A small binder on this site has to cover exposed, largely nonpolar β-strands while also satisfying their backbone groups and the charged side chains around them. The target is a DUF3168 domain-containing protein from Aneurinibacillus aneurinilyticus, and the binder is a 67-residue minibinder. All structures and binding changes here are computed, not measured.

Target: MAYTSYIKKTKQRLLVVPAPPTEKNPISTIGVCTYFSGNPTNETFELTITLSEIVVSALGVKEEDAKKQIRDFIQSEYTWNMEAYKNLTFAKSLNRDKGVLQFGIITDVEESEEQ

Starting binder: SKEEAFEFYVKVEDEILEKQGKKEILKEIEKLSDNELTMKPIKVPASPESKKLMKKVLKEVLKRLNN

Computed backbone of the complex, before any changes:
Amino acid sequence: MAYTSYIKKTKQRLLVVPAPPTEKNPISTIGVCTYFSGNPTNETFELTITLSEIVVSALGVKEEDAKKQIRDFIQSEYTWNMEAYKNLTFAKSLNRDKGVLQFGIITDVEESEEQ
Amino acid sequence: SKEEAFEFYVKVEDEILEKQGKKEILKEIEKLSDNELTMKPIKVPASPESKKLMKKVLKEVLKRLNN
């Protein structure tokens, strides 16, 4: 089951989605969805960065070590990107048409086995 | 692959937005009390790890938002 939670004050969502069952080892992505109207603003990015730091910290990475990397990754000009960081993989999707900025963290138990 | 996993993640969000609409999602959010966070299951095979992951993250988020 995918799991979702809403945050009223910031109009954000947390979402966990397991990968399709065609994979032998389930991969879960947990992420932050931040909604906006028109073009994303500085607030759109700051809200995403702040919540994303909390999520990364909850996954066992020291927040102070990851702060700059998370900020730079989210604020970059790419509308889609993916990057390894320590034992995690960060991912980003910015969709201006739907008005959503997503930061995801991919957890993969089976990747080490598929070497 | 990790790229395929994130593409699927984005597709799930796109389908939620298409089926419910952004306005309806915002209506659900307005029904929450100011300090309420909820965990809602959506139909996909559950794993114990995904449930634990969401609970762990929600606990930390709630702690930080209340401070």
């Amino acid at each position: 089951m995918a799991y979702t939670s809403y945050i009223k004050k910031t109009k954000q969502r947390l979402l966990v989605v397991p990968a399709p069952p065609t994979e032998k080892n389930p991969i879960s992505t947990i992420g932050v969805c931040t909604y906006f109207s028109g073009n994303p603003t500085n607030e759109t990015f700051e809200l995403t960065i702040t919540l994303s730091e909390i999520v990364v910290s909850a996954l066992g990475v020291k927040e102070e070590d990851a702060k700059k990397q998370i900020r730079d990754f989210i604020q970059s000009e790419y509308t889609w990107n993916m990057e390894a960081y320590k034992n995690l993989t960060f991912a980003k999707s910015l969709n201006r048409d739907k008005g959503v900025l997503q930061f995801g963290i991919i957890t993969d138990v089976e990747e080490s086995e598929e070497q | 692959s990790k790229e395929e996993a994130f593409e699927f993640y984005v597709k799930v969000e796109d389908e939620i937005l298409e089926k419910q609409g952004k306005k309806e999602i915002l209506k659900e959010i307005e029904k929450l009390s100011d300090n309420e966070l909820t965990m809602k299951p959506i139909k996909v095979p559950a794993s114990p790890e995904s449930k634990k992951l969401m609970k762990k993250v929600l606990k930390e988020v709630l702690k930080r938002l209340n401070n």

Round 1 combines F6E, K22A and M54R. In the binder's first helix, F6 packs against target W80, M82 and I106. In the second, K22 hydrogen-bonds to the target backbone, and in the third, M54 lies against target Y3 and L14 through V16. Given these changes, the variant is expected to fall short of the starting design. No reliable pose emerges. Putting charges into two nonpolar contacts is a likely cause, though no single change can be blamed.

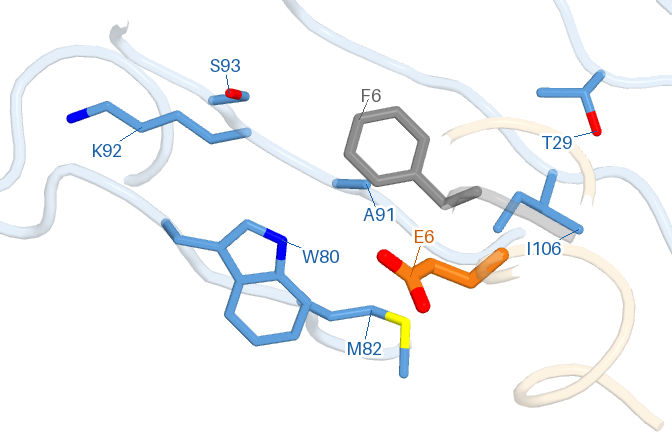
F6E near target W80, M82 and I106, with the old side chain gray, the new one orange and target residues blue. The close-ups each come from a single predicted structure, whose polar contacts are dashed; the text follows the consensus of the predictions, so the two can differ.

Round 2 tries A46G, at a loop alanine touching target M1. Predicted binding increases, and this becomes the working design. Glycine makes no steady contact, but binder Y9 picks up target G31, and binder L17 picks up target Y35 and V100. A more flexible loop may let the first helix settle.

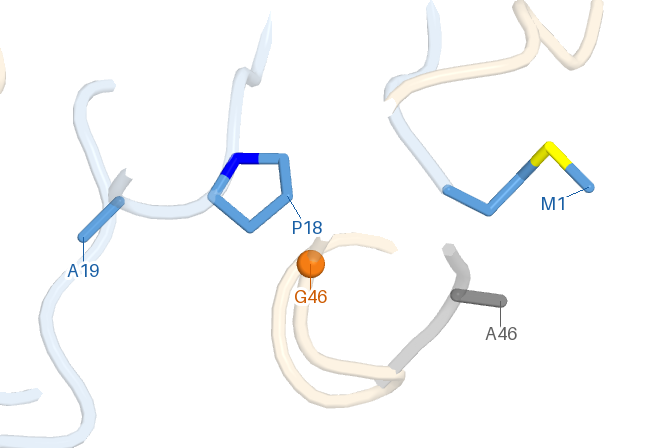
A46G near target M1, P18 and A19, with the old binder overlaid on the new pose.

Round 3 makes K22M, K43M and R64M. K22 bonds to the backbone of target F36, K98 and G99, K43 grazes target M1, and R64 pairs with target E63 and bonds to target S57. With all three present, the modelled hold loosens. The methionines at 22 and 64 keep their packing but lose those polar bonds, which probably explains the drop.

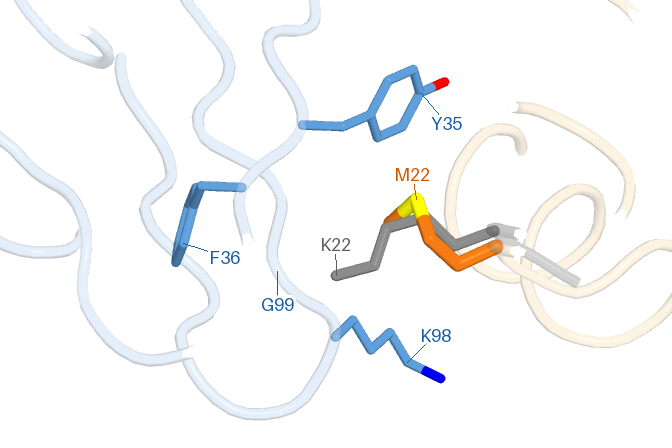
K22M beside target Y35, F36, K98 and G99.

Round 4 tests E13Q in the first helix, where glutamate forms a salt bridge with target R13 and a hydrogen bond with target Y35. The prediction is that this variant binds about the same, so the working design stays. Glutamine hydrogen-bonds to both partners, suggesting the charge adds little.

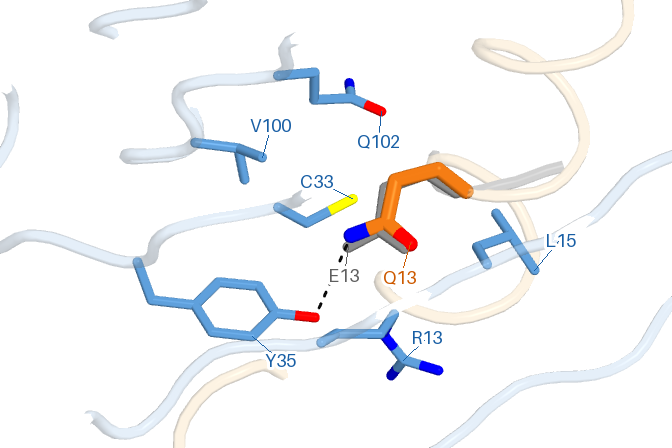
E13Q among target R13, Y35 and Q102.

Round 5 tries E13G, removing that side chain, which also packs against target C33 and Q102. With glycine in place, the target is predicted to be engaged better, and the change is kept. Glycine only brushes target R13 and L15, and neighboring contacts are lost, so the contacts do not explain the gain. Perhaps a long polar group costs more to bury here than its bonds repay.

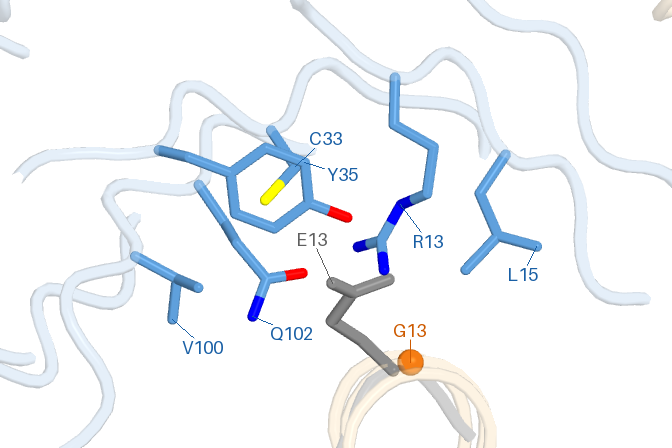
E13G near target R13, L15, C33 and Q102.

Round 6 is Y9W. This first-helix tyrosine lies across target L15, V17 and T29 through G31, hydrogen-bonding to the backbone of target L15 and G31. Given tryptophan, binding is expected to fall short of the working design. The larger ring reaches target C33 and Q102, but trades the bond to target G31 for one to target T29. Tyrosine's shape and hydroxyl seem to fit better.

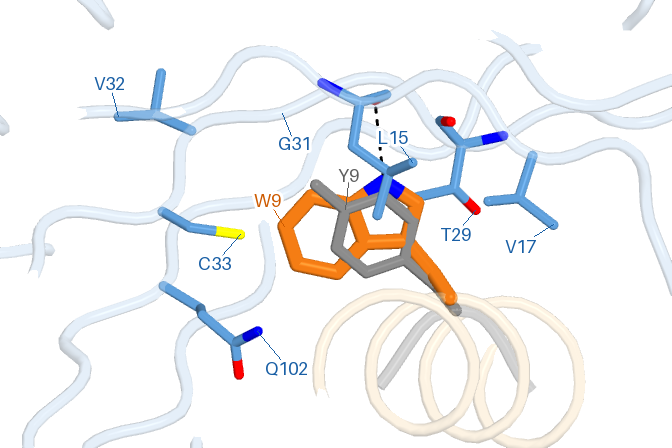
Y9W against target L15, V17, T29 and G31.

Round 7 joins Y9W with D14N and E49Y. Besides the Y9 contacts, this involves D14's salt bridge to target K98 and loop residue E49's hydrogen bond to target Y3. Once these changes are made, predicted binding decreases. The salt bridge and the bond to target G31 disappear, while Y49 moves against target V109. Tryptophan is already unfavorable alone, so the other two are hard to judge.

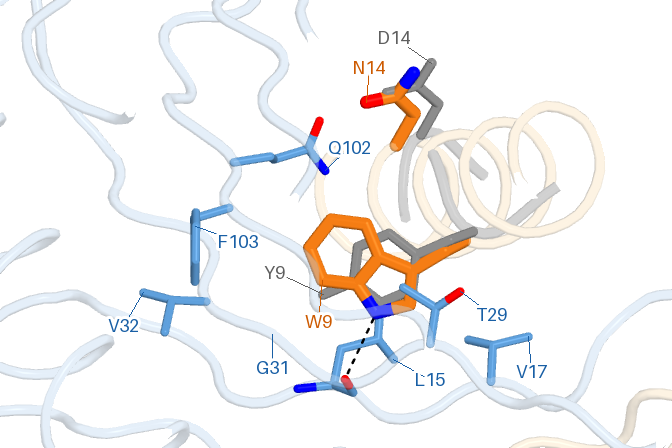
Y9W and D14N, with target L15, V17, G31 and Q102 drawn.

Round 8 brings Y9R, V12A and K43P. Y9 and V12 both rest on target V17, and K43 just reaches target M1. With this set present, the hold is predicted to loosen greatly. Arginine bonds to target Q102 but loses both of tyrosine's backbone bonds. That is a plausible cause, although the smaller alanine or the loop-stiffening proline could contribute.

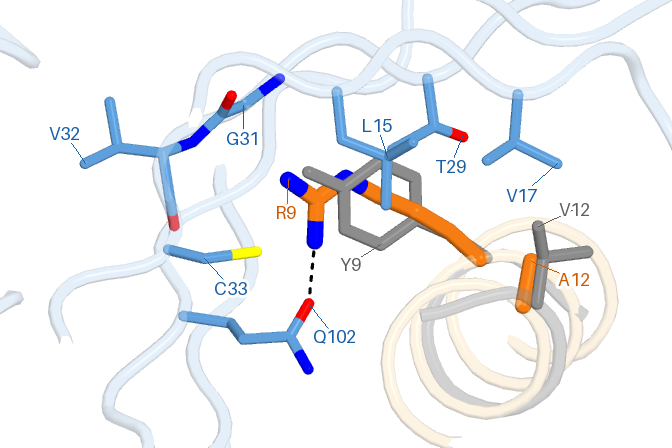
Y9R and V12A near target L15, V17, T29 and Q102.

Round 9 isolates E49Y, replacing the glutamate that bonds to target Y3. Modelled binding is about the same, and the change is not adopted. Tyrosine makes only slight contact with target V109, so neither interaction appears to matter much.

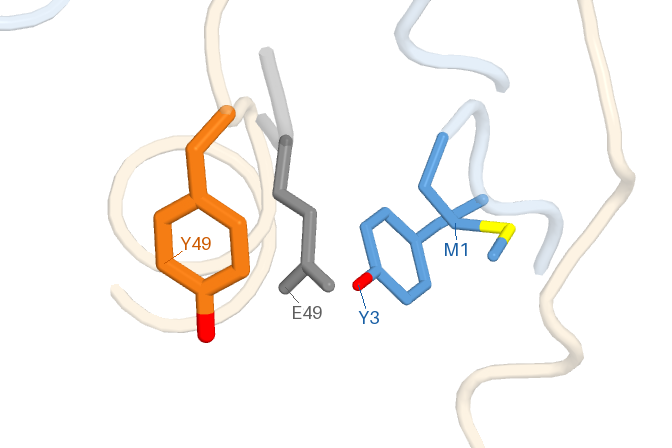
E49Y with target M1 and Y3.

Round 10 combines K2R, E49Y and K55E. K2, near the start of the first helix, bonds to target T89 and pairs with target D108. E49 bonds to target Y3, and K55, in the third helix, has no steady partner. With these in place, the target is predicted to be engaged better, and all three enter the working design. Arginine keeps lysine's bonds and adds others to the backbone of target N87 and I106, while Y49 packs on target V109 and E55 stays free. Arginine's branched head makes it the likeliest contributor, but it is not tested alone.

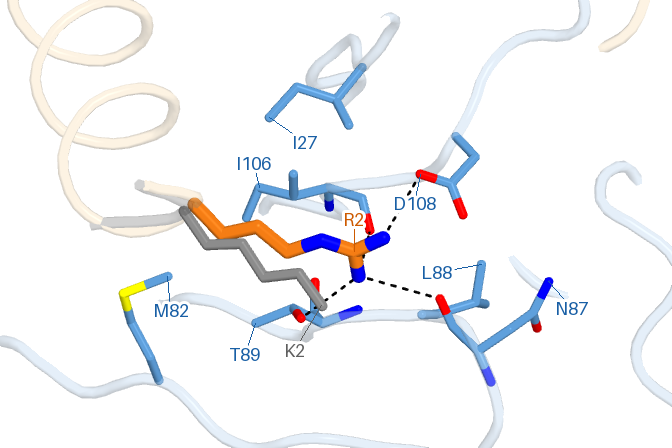
K2R among target N87, T89, I106 and D108.

Round 11 tries Y9W on this updated background, where tyrosine still bonds to target L15 and G31. The variant is expected to trail the working design. Tryptophan again swaps target G31 for T29 as a bonding partner, and binder K22 loses its bond to target F36. The bulkier ring may shift its neighbors.

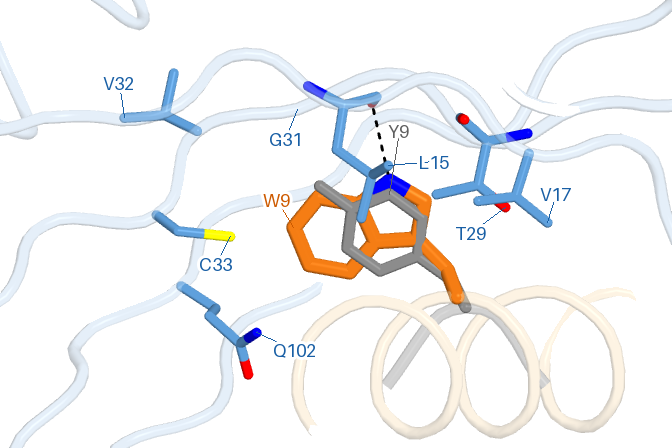
Y9W with target L15, T29, G31 and C33.

Round 12 is G46Y, where the loop glycine skims target P18, A19 and P21. Predicted binding decreases. Tyrosine packs against target A19, P20 and P21, but binder S1 loses its bond to target E23 and binder F8 leaves target A19. Since glycine also outperforms alanine, this spot probably needs room or backbone freedom.

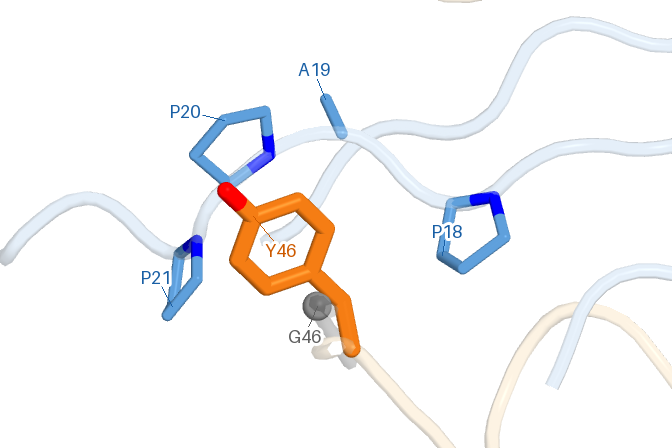
G46Y beside target P18, A19, P20 and P21.

Round 13 tests E30Y in the second helix. E30 pairs with target K11 and uses its backbone to bond to target K8. With tyrosine present, the computed hold loosens. The backbone bond survives, but the salt bridge goes, suggesting this lysine-rich patch favors an acid.

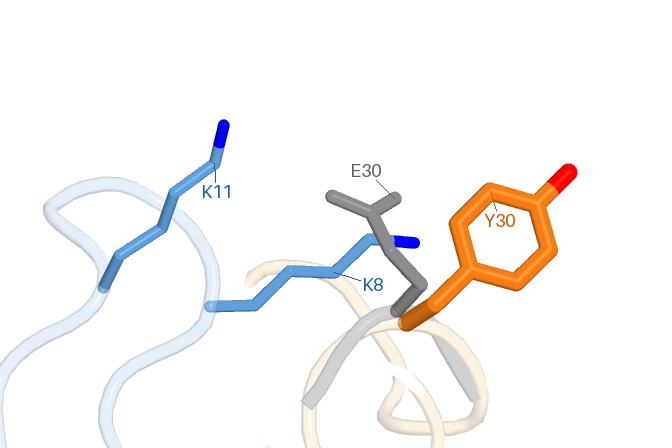
E30Y near target K8 and K11.

Round 14 makes Y9K, replacing the ring that covers target L15 and V17 and bonds to the backbone there. The prediction is weaker binding. Lysine keeps much of the packing and bonds to target Q102, but loses both backbone bonds and brings a positive charge near target R13. Every replacement tried here loses the bond to target G31, which may be the common cost.

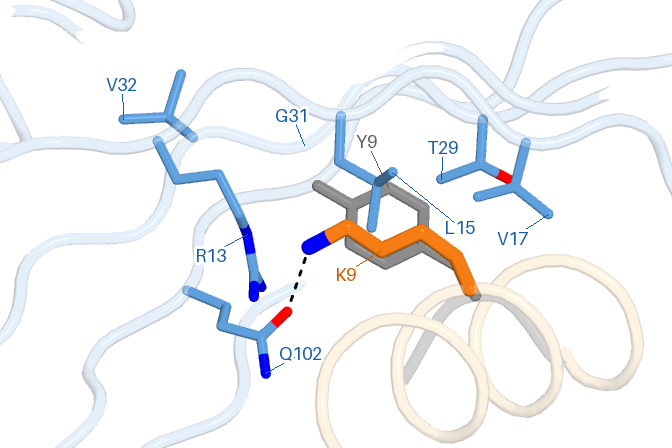
Y9K among target R13, L15, G31 and Q102.

Round 15 tries Y49R, at the loop tyrosine resting on target V109. The target is predicted to be engaged equally well, so tyrosine stays. Arginine packs against target P26 and V109. With acidic, aromatic and basic residues faring alike, the position looks permissive.

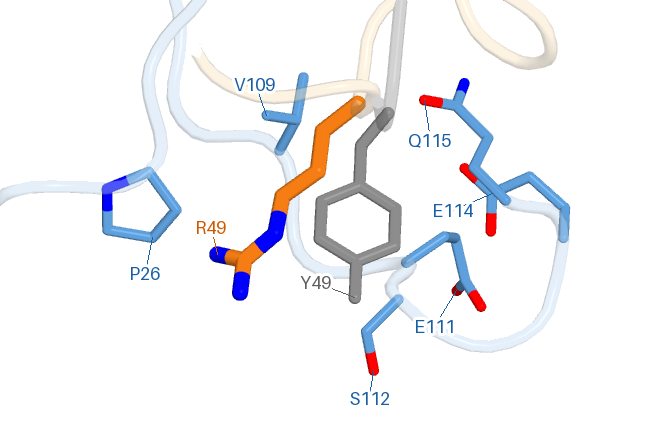
Y49R near target P26 and V109.

Round 16 is R2Y, replacing the arginine bonded to target N87, T89, I106 and D108. Given this change, the variant is expected to fall short of the working design. Tyrosine packs against target I27, T89 and I106 without hydrogen bonds or a salt bridge, and packing apparently cannot replace them.

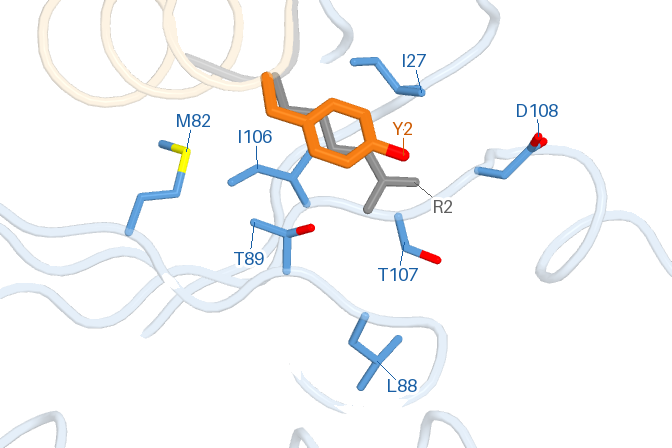
R2Y among target I27, T89, I106 and D108.

Round 17 combines S1I, V44K and K56Q. The backbone of S1 bonds to target E23, loop residue V44 packs against target M1, A2 and P18, and K56 grazes target A58. Predicted binding drops sharply. Q56 gains a bond to the backbone of target A58, but I1 loses its bond and K44 hardly touches the target. Charging valine's nonpolar contact is the main suspect, though it is not isolated.

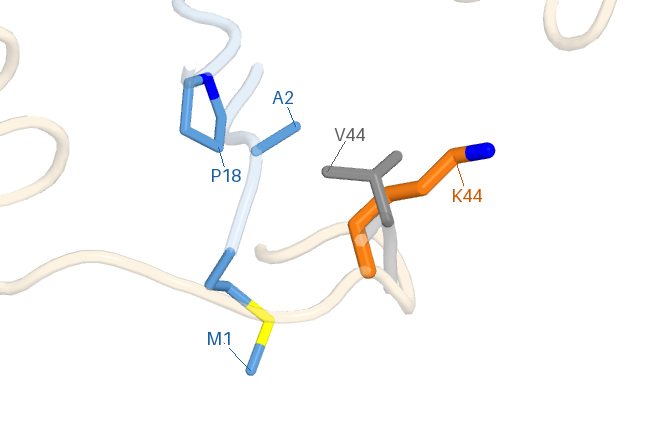
V44K near target M1, A2 and P18.

The best design overall comes from round 10 and carries K2R, E13G, A46G, E49Y and K55E. It is predicted to bind far better than the start, with a confidently modelled interface.

Final binder: SREEAFEFYVKVGDEILEKQGKKEILKEIEKLSDNELTMKPIKVPGSPYSKKLMEKVLKEVLKRLNN

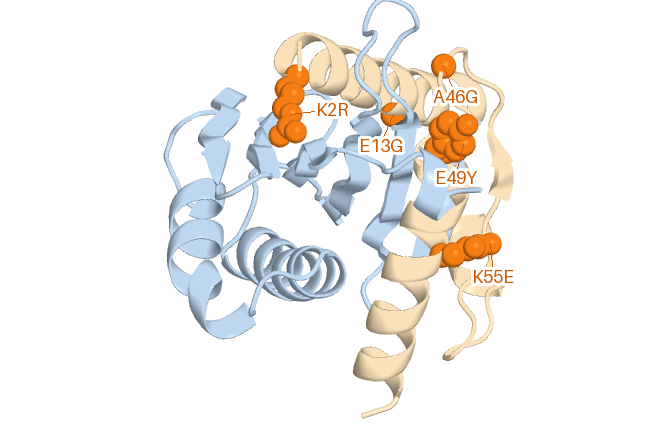
The final complex, with the target pale blue, the binder pale orange and changed side chains as orange spheres.

The predictions favor a binder with tyrosine at 9, packing on the target's strands while bonding to their backbone, and arginine at 2, facing target D108 and nearby backbone groups. They also favor an acid at 30 opposite target K11 and glycine at 13 and 46, while 49 is tolerant. Combined changes suggest, less directly, keeping F6, V44 and M54 nonpolar and preserving the polar bonds of K22 and R64. Binder K40 and I42 pair backbone to backbone with the target's first strand, though neither is varied. Avoid charges in the nonpolar contacts, a larger ring or basic residue at 9, bulk at 46, and aromatics in place of the salt bridges at 2 and 30.